# Minibinder interface review: Treponema dTTP/UTP pyrophosphatase

The target is dTTP/UTP pyrophosphatase from Treponema.

Target sequence: MEKLILASNSPRRKELLGVLGVPFDVVVPGCDESYPADTEPLSVPAVIARRKAEAVLGCVPAGSVVVAADTMVHFRGRLLGKPRDETEARGFISMLQGNVHDVVTGVAVSRGRRCDVVSVVTKVEFRSMDEADIEWNLSRGEWKDAAGAYKIQGAAACFVERIEGSYSNVVGLPISVVYDMLKKQGFDFR

Starting binder sequence: NNVKESEIEGSARKKLPGYVVEAIRYERGGDEIVLVRMYADDSVSNKEFEKLFIKVLKEVYAQ

Co-folded model of the target and the binder:
Amino acid sequence: MEKLILASNSPRRKELLGVLGVPFDVVVPGCDESYPADTEPLSVPAVIARRKAEAVLGCVPAGSVVVAADTMVHFRGRLLGKPRDETEARGFISMLQGNVHDVVTGVAVSRGRRCDVVSVVTKVEFRSMDEADIEWNLSRGEWKDAAGAYKIQGAAACFVERIEGSYSNVVGLPISVVYDMLKKQGFDFR
Amino acid sequence: NNVKESEIEGSARKKLPGYVVEAIRYERGGDEIVLVRMYADDSVSNKEFEKLFIKVLKEVYAQ
Repeated sequence: MEKLILASNSPRRKELLGVLGVPFDVVVPGCDESYPADTEPLSVPAVIARRKAEAVLGCVPAGSVVVAADTMVHFRGRLLGKPRDETEARGFISMLQGNVHDVVTGVAVSRGRRCDVVSVVTKVEFRSMDEADIEWNLSRGEWKDAAGAYKIQGAAACFVERIEGSYSNVVGLPISVVYDMLKKQGFDFR
Repeated sequence: NNVKESEIEGSARKKLPGYVVEAIRYERGGDEIVLVRMYADDSVSNKEFEKLFIKVLKEVYAQ
């Protein structure tokens, strides 16, 4: 049986991929996550995901299937990654509150010379948050390691009015899409 | 998955010696999805591959 490799150390992605009920190894990619300034914003996570998969593919047995992902928030033409500090985190939440934003996850599934990549966009609507709501959310510390300064499975759930699309995509790995991508690559896990 | 023709919002394809790149843009369950399938033989460097990938993504999003 070919090996399944997750090119991510994210606990959330380990949990989501674990839904398939098949063994996989984790190999953390060491790759440049920069991108050209003229890159289409909604395609940036897909570009990064492909780089992660390619970096890991060179370090694993031939015939391995590698799954990589990258997640960012997109709002009015801006990509919001992990905030540098609390001031930037506050700025991100202040922009997103009371608005609809995109959560964009790129996924790459690579095997040999074939590379399948997706960009998956889910819309998330925040209710209005006053200053006390924002400060309370920031006080939970979840902003430190999260694109857009929030985790939908955490305290920010209090402020999500609706999602248009898949929850797993917002968490960080669109598992229904990954399921299809693995089938297309001929990985037999059923 | 089978994507219905009425759900496809755009597509792009490049077929050159040594590689094929196909992209489709569609909606599924509220998610907006761009899927790119790529195959290249050893004659295409990883850097060339990335440039083509980015170009195809730009074309699909321009539609």

All structures and binding effects here are computed from a predicted interface, and none is measured.

## The pairing strand and the neighboring helix

The first variant changes V to A at position 36 and R to Y at position 37, both in the binder's third strand. V36 makes a backbone hydrogen bond with target V117, while R37 rests against target D116, close to the like charge of target K184. The variant is predicted to bind more strongly than the starting design, and both mutations carry forward. A36 keeps the backbone bond, Y37 still meets D116, and binder M38 and E50 gain packing on target R50 and V47, respectively. Charge relief or a closer fit around the smaller alanine could contribute, but neither mutation is tested alone.

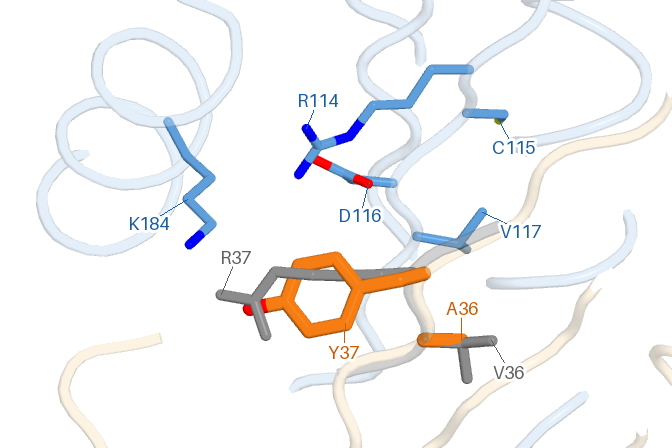
V to A at position 36 and R to Y at position 37 near target D116, V117 and K184, with old side chains gray, new ones orange and target residues blue. The close-ups each come from a single predicted structure, whose polar contacts are dashed; the text goes by what most predictions agree on, which may be fewer bonds.

In the binder's helix, the next variant changes E to L at position 50 and F to Y at position 53. E50 touches target V47 and forms a salt bridge with target R51, and F53 sits against target A46, V47, R50 and V117. The pair is likely a large setback. L50 retains only V47, and Y53 only V47 and V117. The lost salt bridge and a hydroxyl in a mostly nonpolar site are both plausible causes.

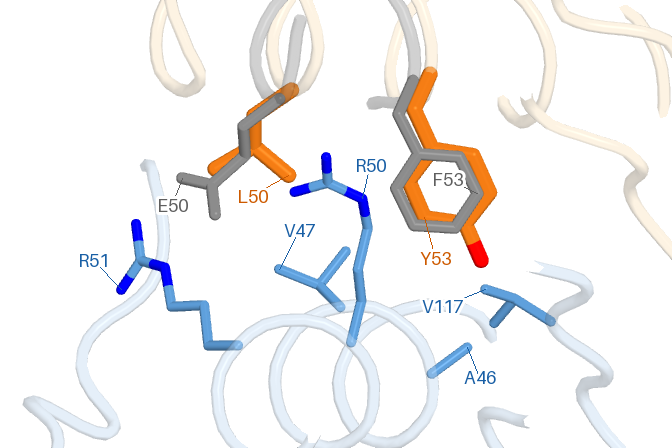
E to L at position 50 and F to Y at position 53, with target A46, V47, R50, R51 and V117.

Back on the strand, D becomes I at position 31 and L becomes I at position 35. D31 contacts target V120 and G165 and hydrogen-bonds to target T122 and S166, while L35 lies on target V118. With the best design so far as the baseline, these mutations sharply lower predicted affinity. I31 keeps only V120, I35 merely grazes the target, and binder R28 loses its salt bridge to target D180. Isoleucine's side chain cannot hydrogen-bond, which may explain much of the drop.

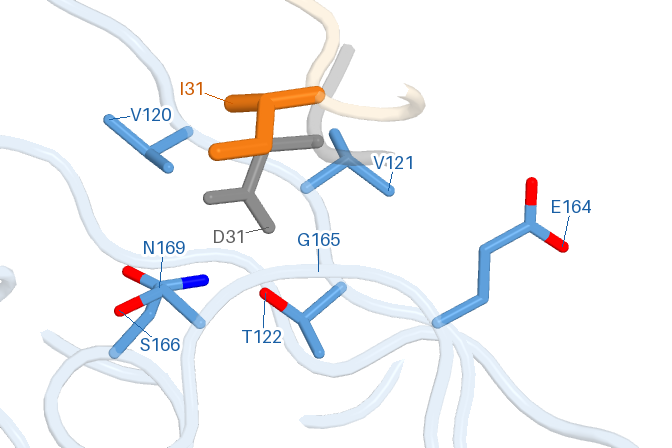
D to I at position 31, with target V120, T122, G165 and S166.

## The helix end and the middle of the strand

Near the helix's end, Y changes to R at position 61. Y61 leans on target E40, L42 and S43 and hydrogen-bonds to target S119. With this mutation, the binder is expected to outbind the best design so far, so R61 stays. It keeps the L42 contact and the S119 bond and adds hydrogen bonds to S43 and the L42 backbone. A flexible side chain with several donors probably suits this cluster of oxygen atoms.

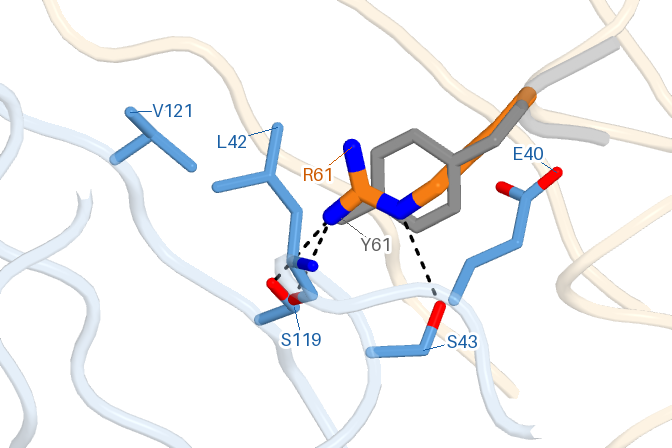
Y to R at position 61, with target E40, L42, S43 and S119.

The following variant changes L to R at position 35 and A to S at position 36, where the binder touches target V118 and pairs with the backbone of target V117. It is predicted to bind about as strongly as the best design so far and is not kept. R35 still covers V118 but brings positive charge near target K184, while S36 keeps the backbone bond and adds packing on V117. These effects may be small or may cancel.

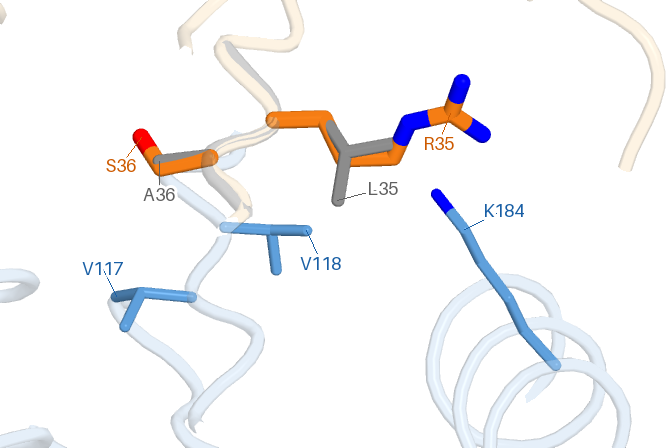
L to R at position 35 and A to S at position 36, with target V117, V118 and K184.

Next come G to L at position 29, A to F at position 40 and L to I at position 57. G29, in a loop, brushes target G165. A40 pairs with the backbone of target R113, and L57 rests on target S43 from the helix. Together the mutations are likely a major setback. The binder shifts: F40 pairs with target C115 instead, and binder D31 loses its bonds to target T122 and the S166 backbone. L29 finds no stable contact, though I57 adds target E40 and L42. Disturbed strand alignment is a plausible cause, but no single mutation can be blamed.

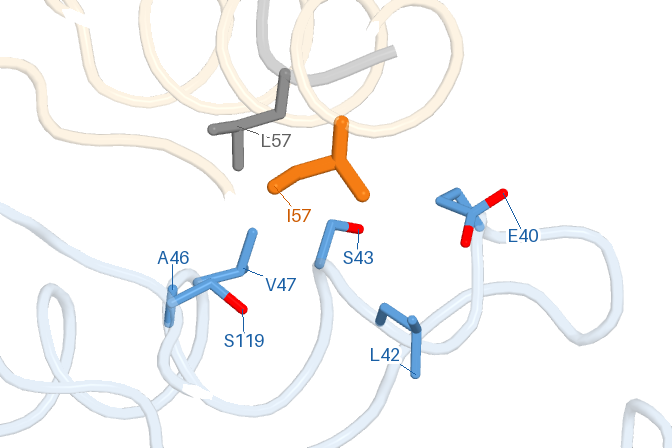
L to I at position 57, with target E40, L42 and S43.

## The strand's start and the helix beside target R50

Another variant changes D to N at position 31 and Y to R at position 37. D31 hydrogen-bonds to target T122 and S166, and Y37 contacts target D116. Relative to the best design so far, predicted affinity stays at baseline, and the variant is set aside. N31 preserves the hydrogen bonds, suggesting that they need no negative charge. R37 lies against target K184 despite their like charges, which weakens charge relief as an explanation for the first variant's gain.

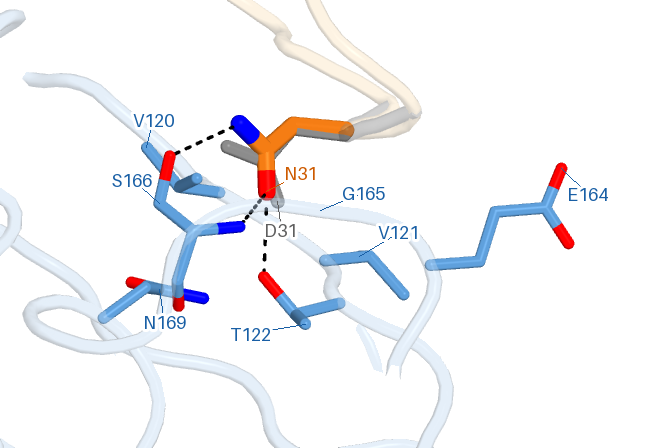
D to N at position 31, with target V120, T122, G165 and S166.

D to N at position 31 and Y to R at position 37 are then combined with F to L at position 49, where the helix's phenylalanine only skims target R50. With all three, the binder is expected to outbind the best design so far, and all three carry forward. N31 keeps its hydrogen bonds, R37 touches target D116 and K184, and L49 settles against R50. Since the other two mutations are neutral as a pair, the gain points to leucine, which may fit the helix face better than the ring does.

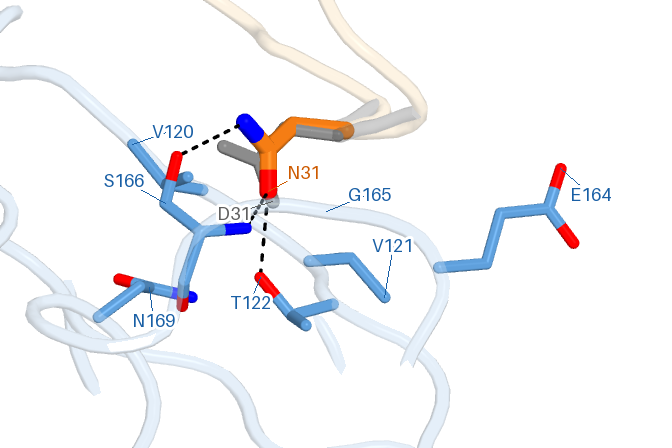
D to N at position 31 in the three-mutation variant, with target V120, T122, G165 and S166.

The next variant changes L to H at position 49 and F to M at position 53. Both original residues touch target R50, and F53 also meets target A46, V47 and V117. Predicted binding is far weaker than for the best design so far. H49 hardly reaches R50, M53 loses A46, and binder M38 no longer packs against target C115. The polar histidine, the loss of the rigid ring, or both may loosen this patch.

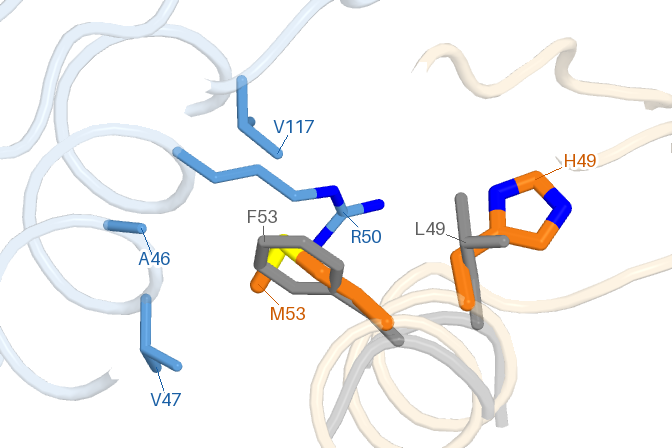
L to H at position 49 and F to M at position 53, with target A46, V47, R50 and V117.

On the strand, E changes to W at position 32, whose backbone hydrogen-bonds to target V121. The mutation is likely a wash, and E32 stays. W32 makes the same bond and adds no contact, so the backbone seems to do the work here.

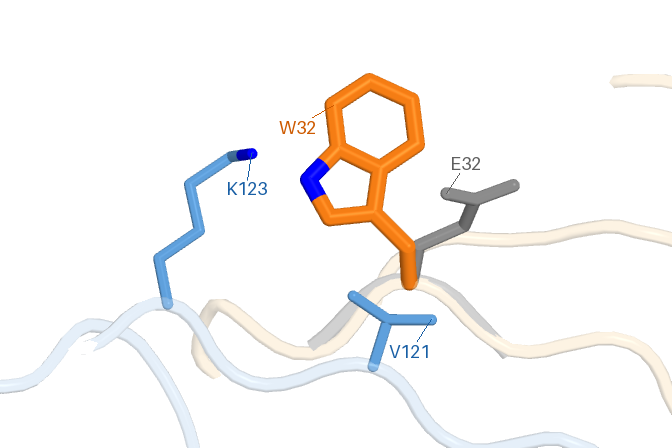
E to W at position 32, with target V121 and K123.

One residue earlier, N changes to S at position 31. N31 contacts target V120 and G165 and bonds to target T122 and to both the side chain and backbone of target S166. Against the best design so far, serine lowers predicted affinity. It keeps the bonds to T122 and the S166 backbone but loses the rest. Serine is probably too short to span a site that both D and N fill.

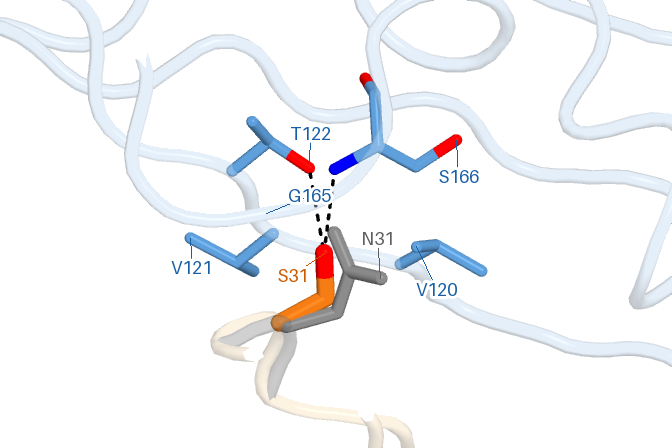
N to S at position 31, with target V120, T122, G165 and S166.

## The strand's middle and the helix face

R changes to K at position 37, where arginine touches target D116 and K184. With lysine, the binder is expected to track the best design so far closely, and R37 remains. K37 keeps D116 and stays near the charge of K184 without packing against it, suggesting that this packing contributes little.

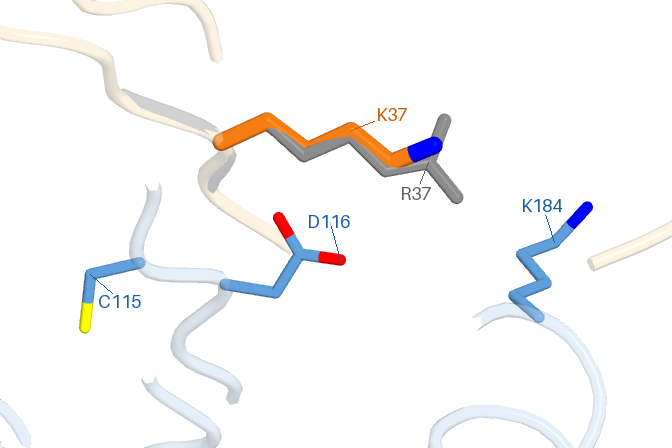
R to K at position 37, with target C115, D116 and K184.

In the helix, F changes to I at position 53, replacing the ring that lies against target A46, V47, R50 and V117. The variant is predicted to bind far less strongly than the best design so far. Its placement on the target is too uncertain to describe new contacts. Because this mutation stands alone, it suggests that hydrophobicity is not enough and that the size and flat shape of phenylalanine matter.

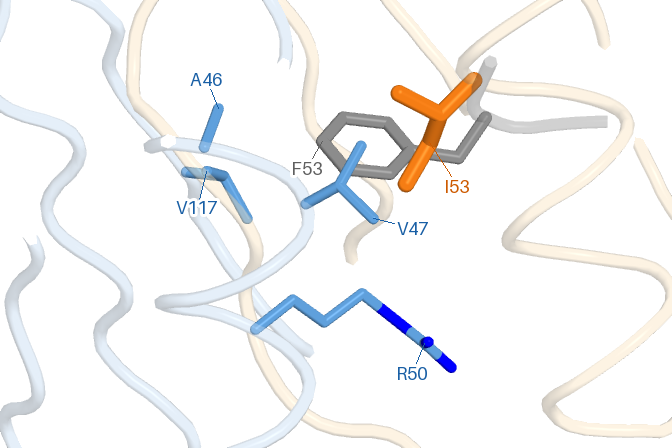
F to I at position 53, overlaid on the earlier design's pose, with target A46, V47, R50 and V117.

A helical turn away, L changes to I at position 49, where leucine rests on target R50. This is likely a wash, and L49 is retained. I49 makes only glancing contact with R50, as F49 did, so that contact does not explain leucine's earlier gain. A medium-sized aliphatic side chain may be what counts.

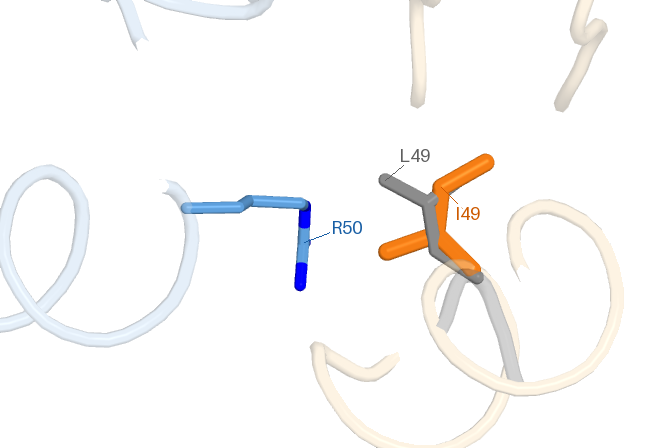
L to I at position 49, with target R50.

## The charged edges and the helix end

The next mutations are D to N at position 41 and E to M at position 50. D41, in a loop, scarcely touches target R113, while E50 contacts target V47 and forms a salt bridge with target R51. Compared with the best design so far, the pair lowers predicted affinity. N41 remains peripheral, and M50 lies against target V47, R50 and R51 without the salt bridge. Nonpolar contact may be a poor trade for charge pairing, although both mutations remove an acid near target arginines.

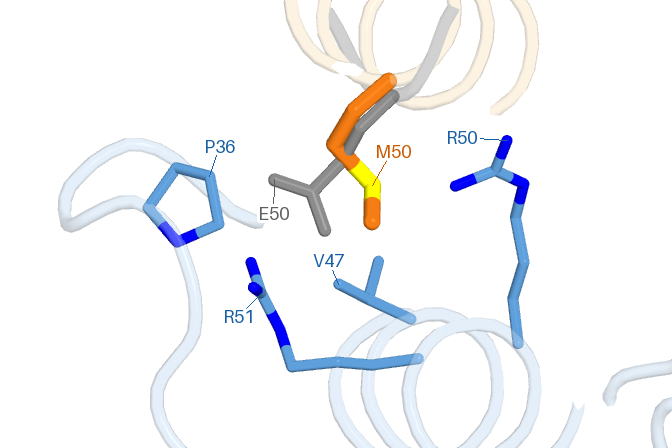
E to M at position 50, with target P36, V47, R50 and R51.

Another variant changes L to V at position 35 and D to Q at position 42. In the best design so far, L35 only brushes target V117 and V118, and D42 forms a salt bridge from its loop to target R113. With these mutations, the binder is expected to underperform that design. V35 packs against V118, Q42 touches R113 without charge pairing, and binder Y39 loses target R114. The missing salt bridge is a reasonable suspect, though it is not isolated.

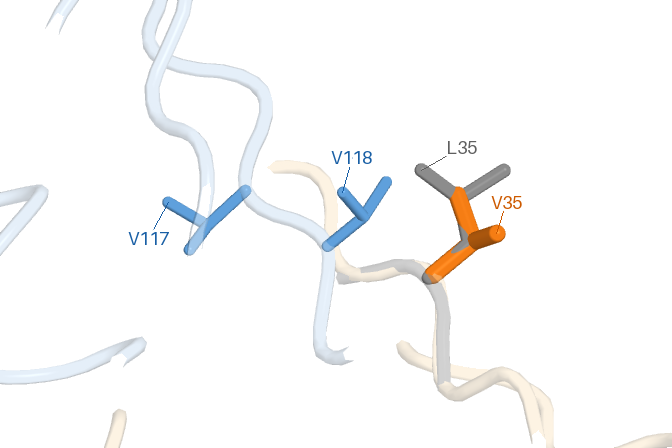
L to V at position 35, with target V117 and V118.

R to D at position 37 is paired with R to Y at position 61. R37 touches target D116 and K184, and R61 hydrogen-bonds to target S43, S119 and the L42 backbone. The variant is predicted to bind less strongly than the best design so far. D37 gains a salt bridge to K184 but sits near the negative D116, while Y61 loses the S43 bond and keeps the others. The result agrees with the earlier preference for R61, though D37 may contribute too.

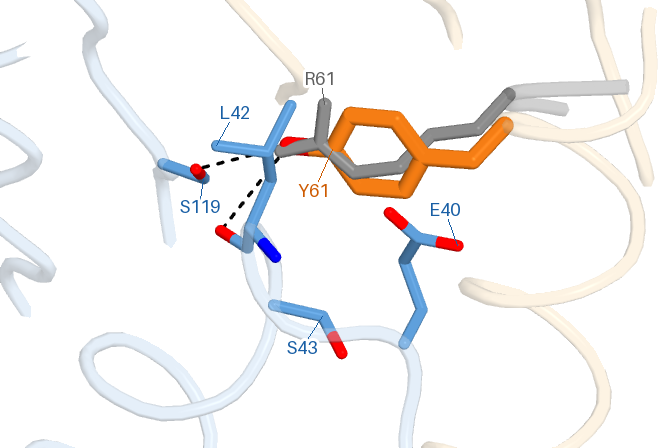
R to Y at position 61, with target E40, L42, S43 and S119.

## The whole interface

The best design overall carries D to N at position 31, V to A at position 36, F to L at position 49 and Y to R at position 61, with position 37 back at its original R. It is predicted to bind far more strongly than the starting design, and its modelled interface is confident.

Final binder sequence: NNVKESEIEGSARKKLPGYVVEAIRYERGGNEIVLARMYADDSVSNKELEKLFIKVLKEVRAQ

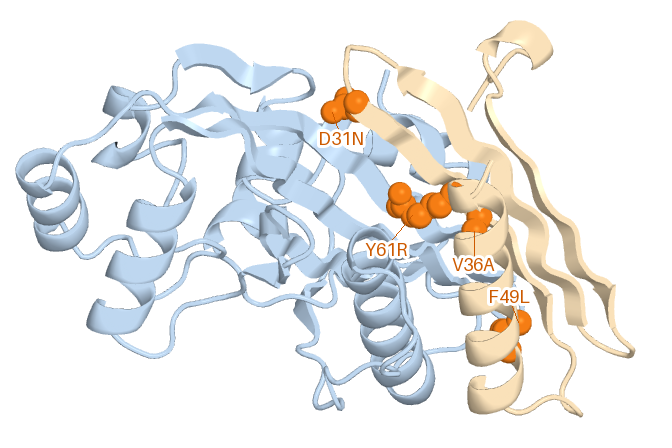
The final complex, with the target pale blue, the binder pale orange and side chains that differ from the start as orange spheres.

The predictions favor a binder strand whose backbone at positions 32, 34, 36, 38 and 40 pairs with target V121, S119, V117, C115 and R113, respectively. Position 31 needs a polar side chain long enough to bond to target T122 and S166 while touching V120, such as D or N. Small residues suit position 36, while position 32 accepts E or W and position 37 accepts R, K or Y.

On the binder's helix, the predictions favor F at position 53 against target A46, V47, R50 and V117, L or I at position 49, and R at position 61 to bond with target L42, S43 and S119. Acids at binder positions 42 and 50, facing target R113 and R51, look worth keeping, though that evidence comes from paired mutations. The changes to avoid are replacing F53, shortening position 31 or making it nonpolar, removing those salt bridges, and combining bulky substitutions at the strand's ends that may shift its alignment.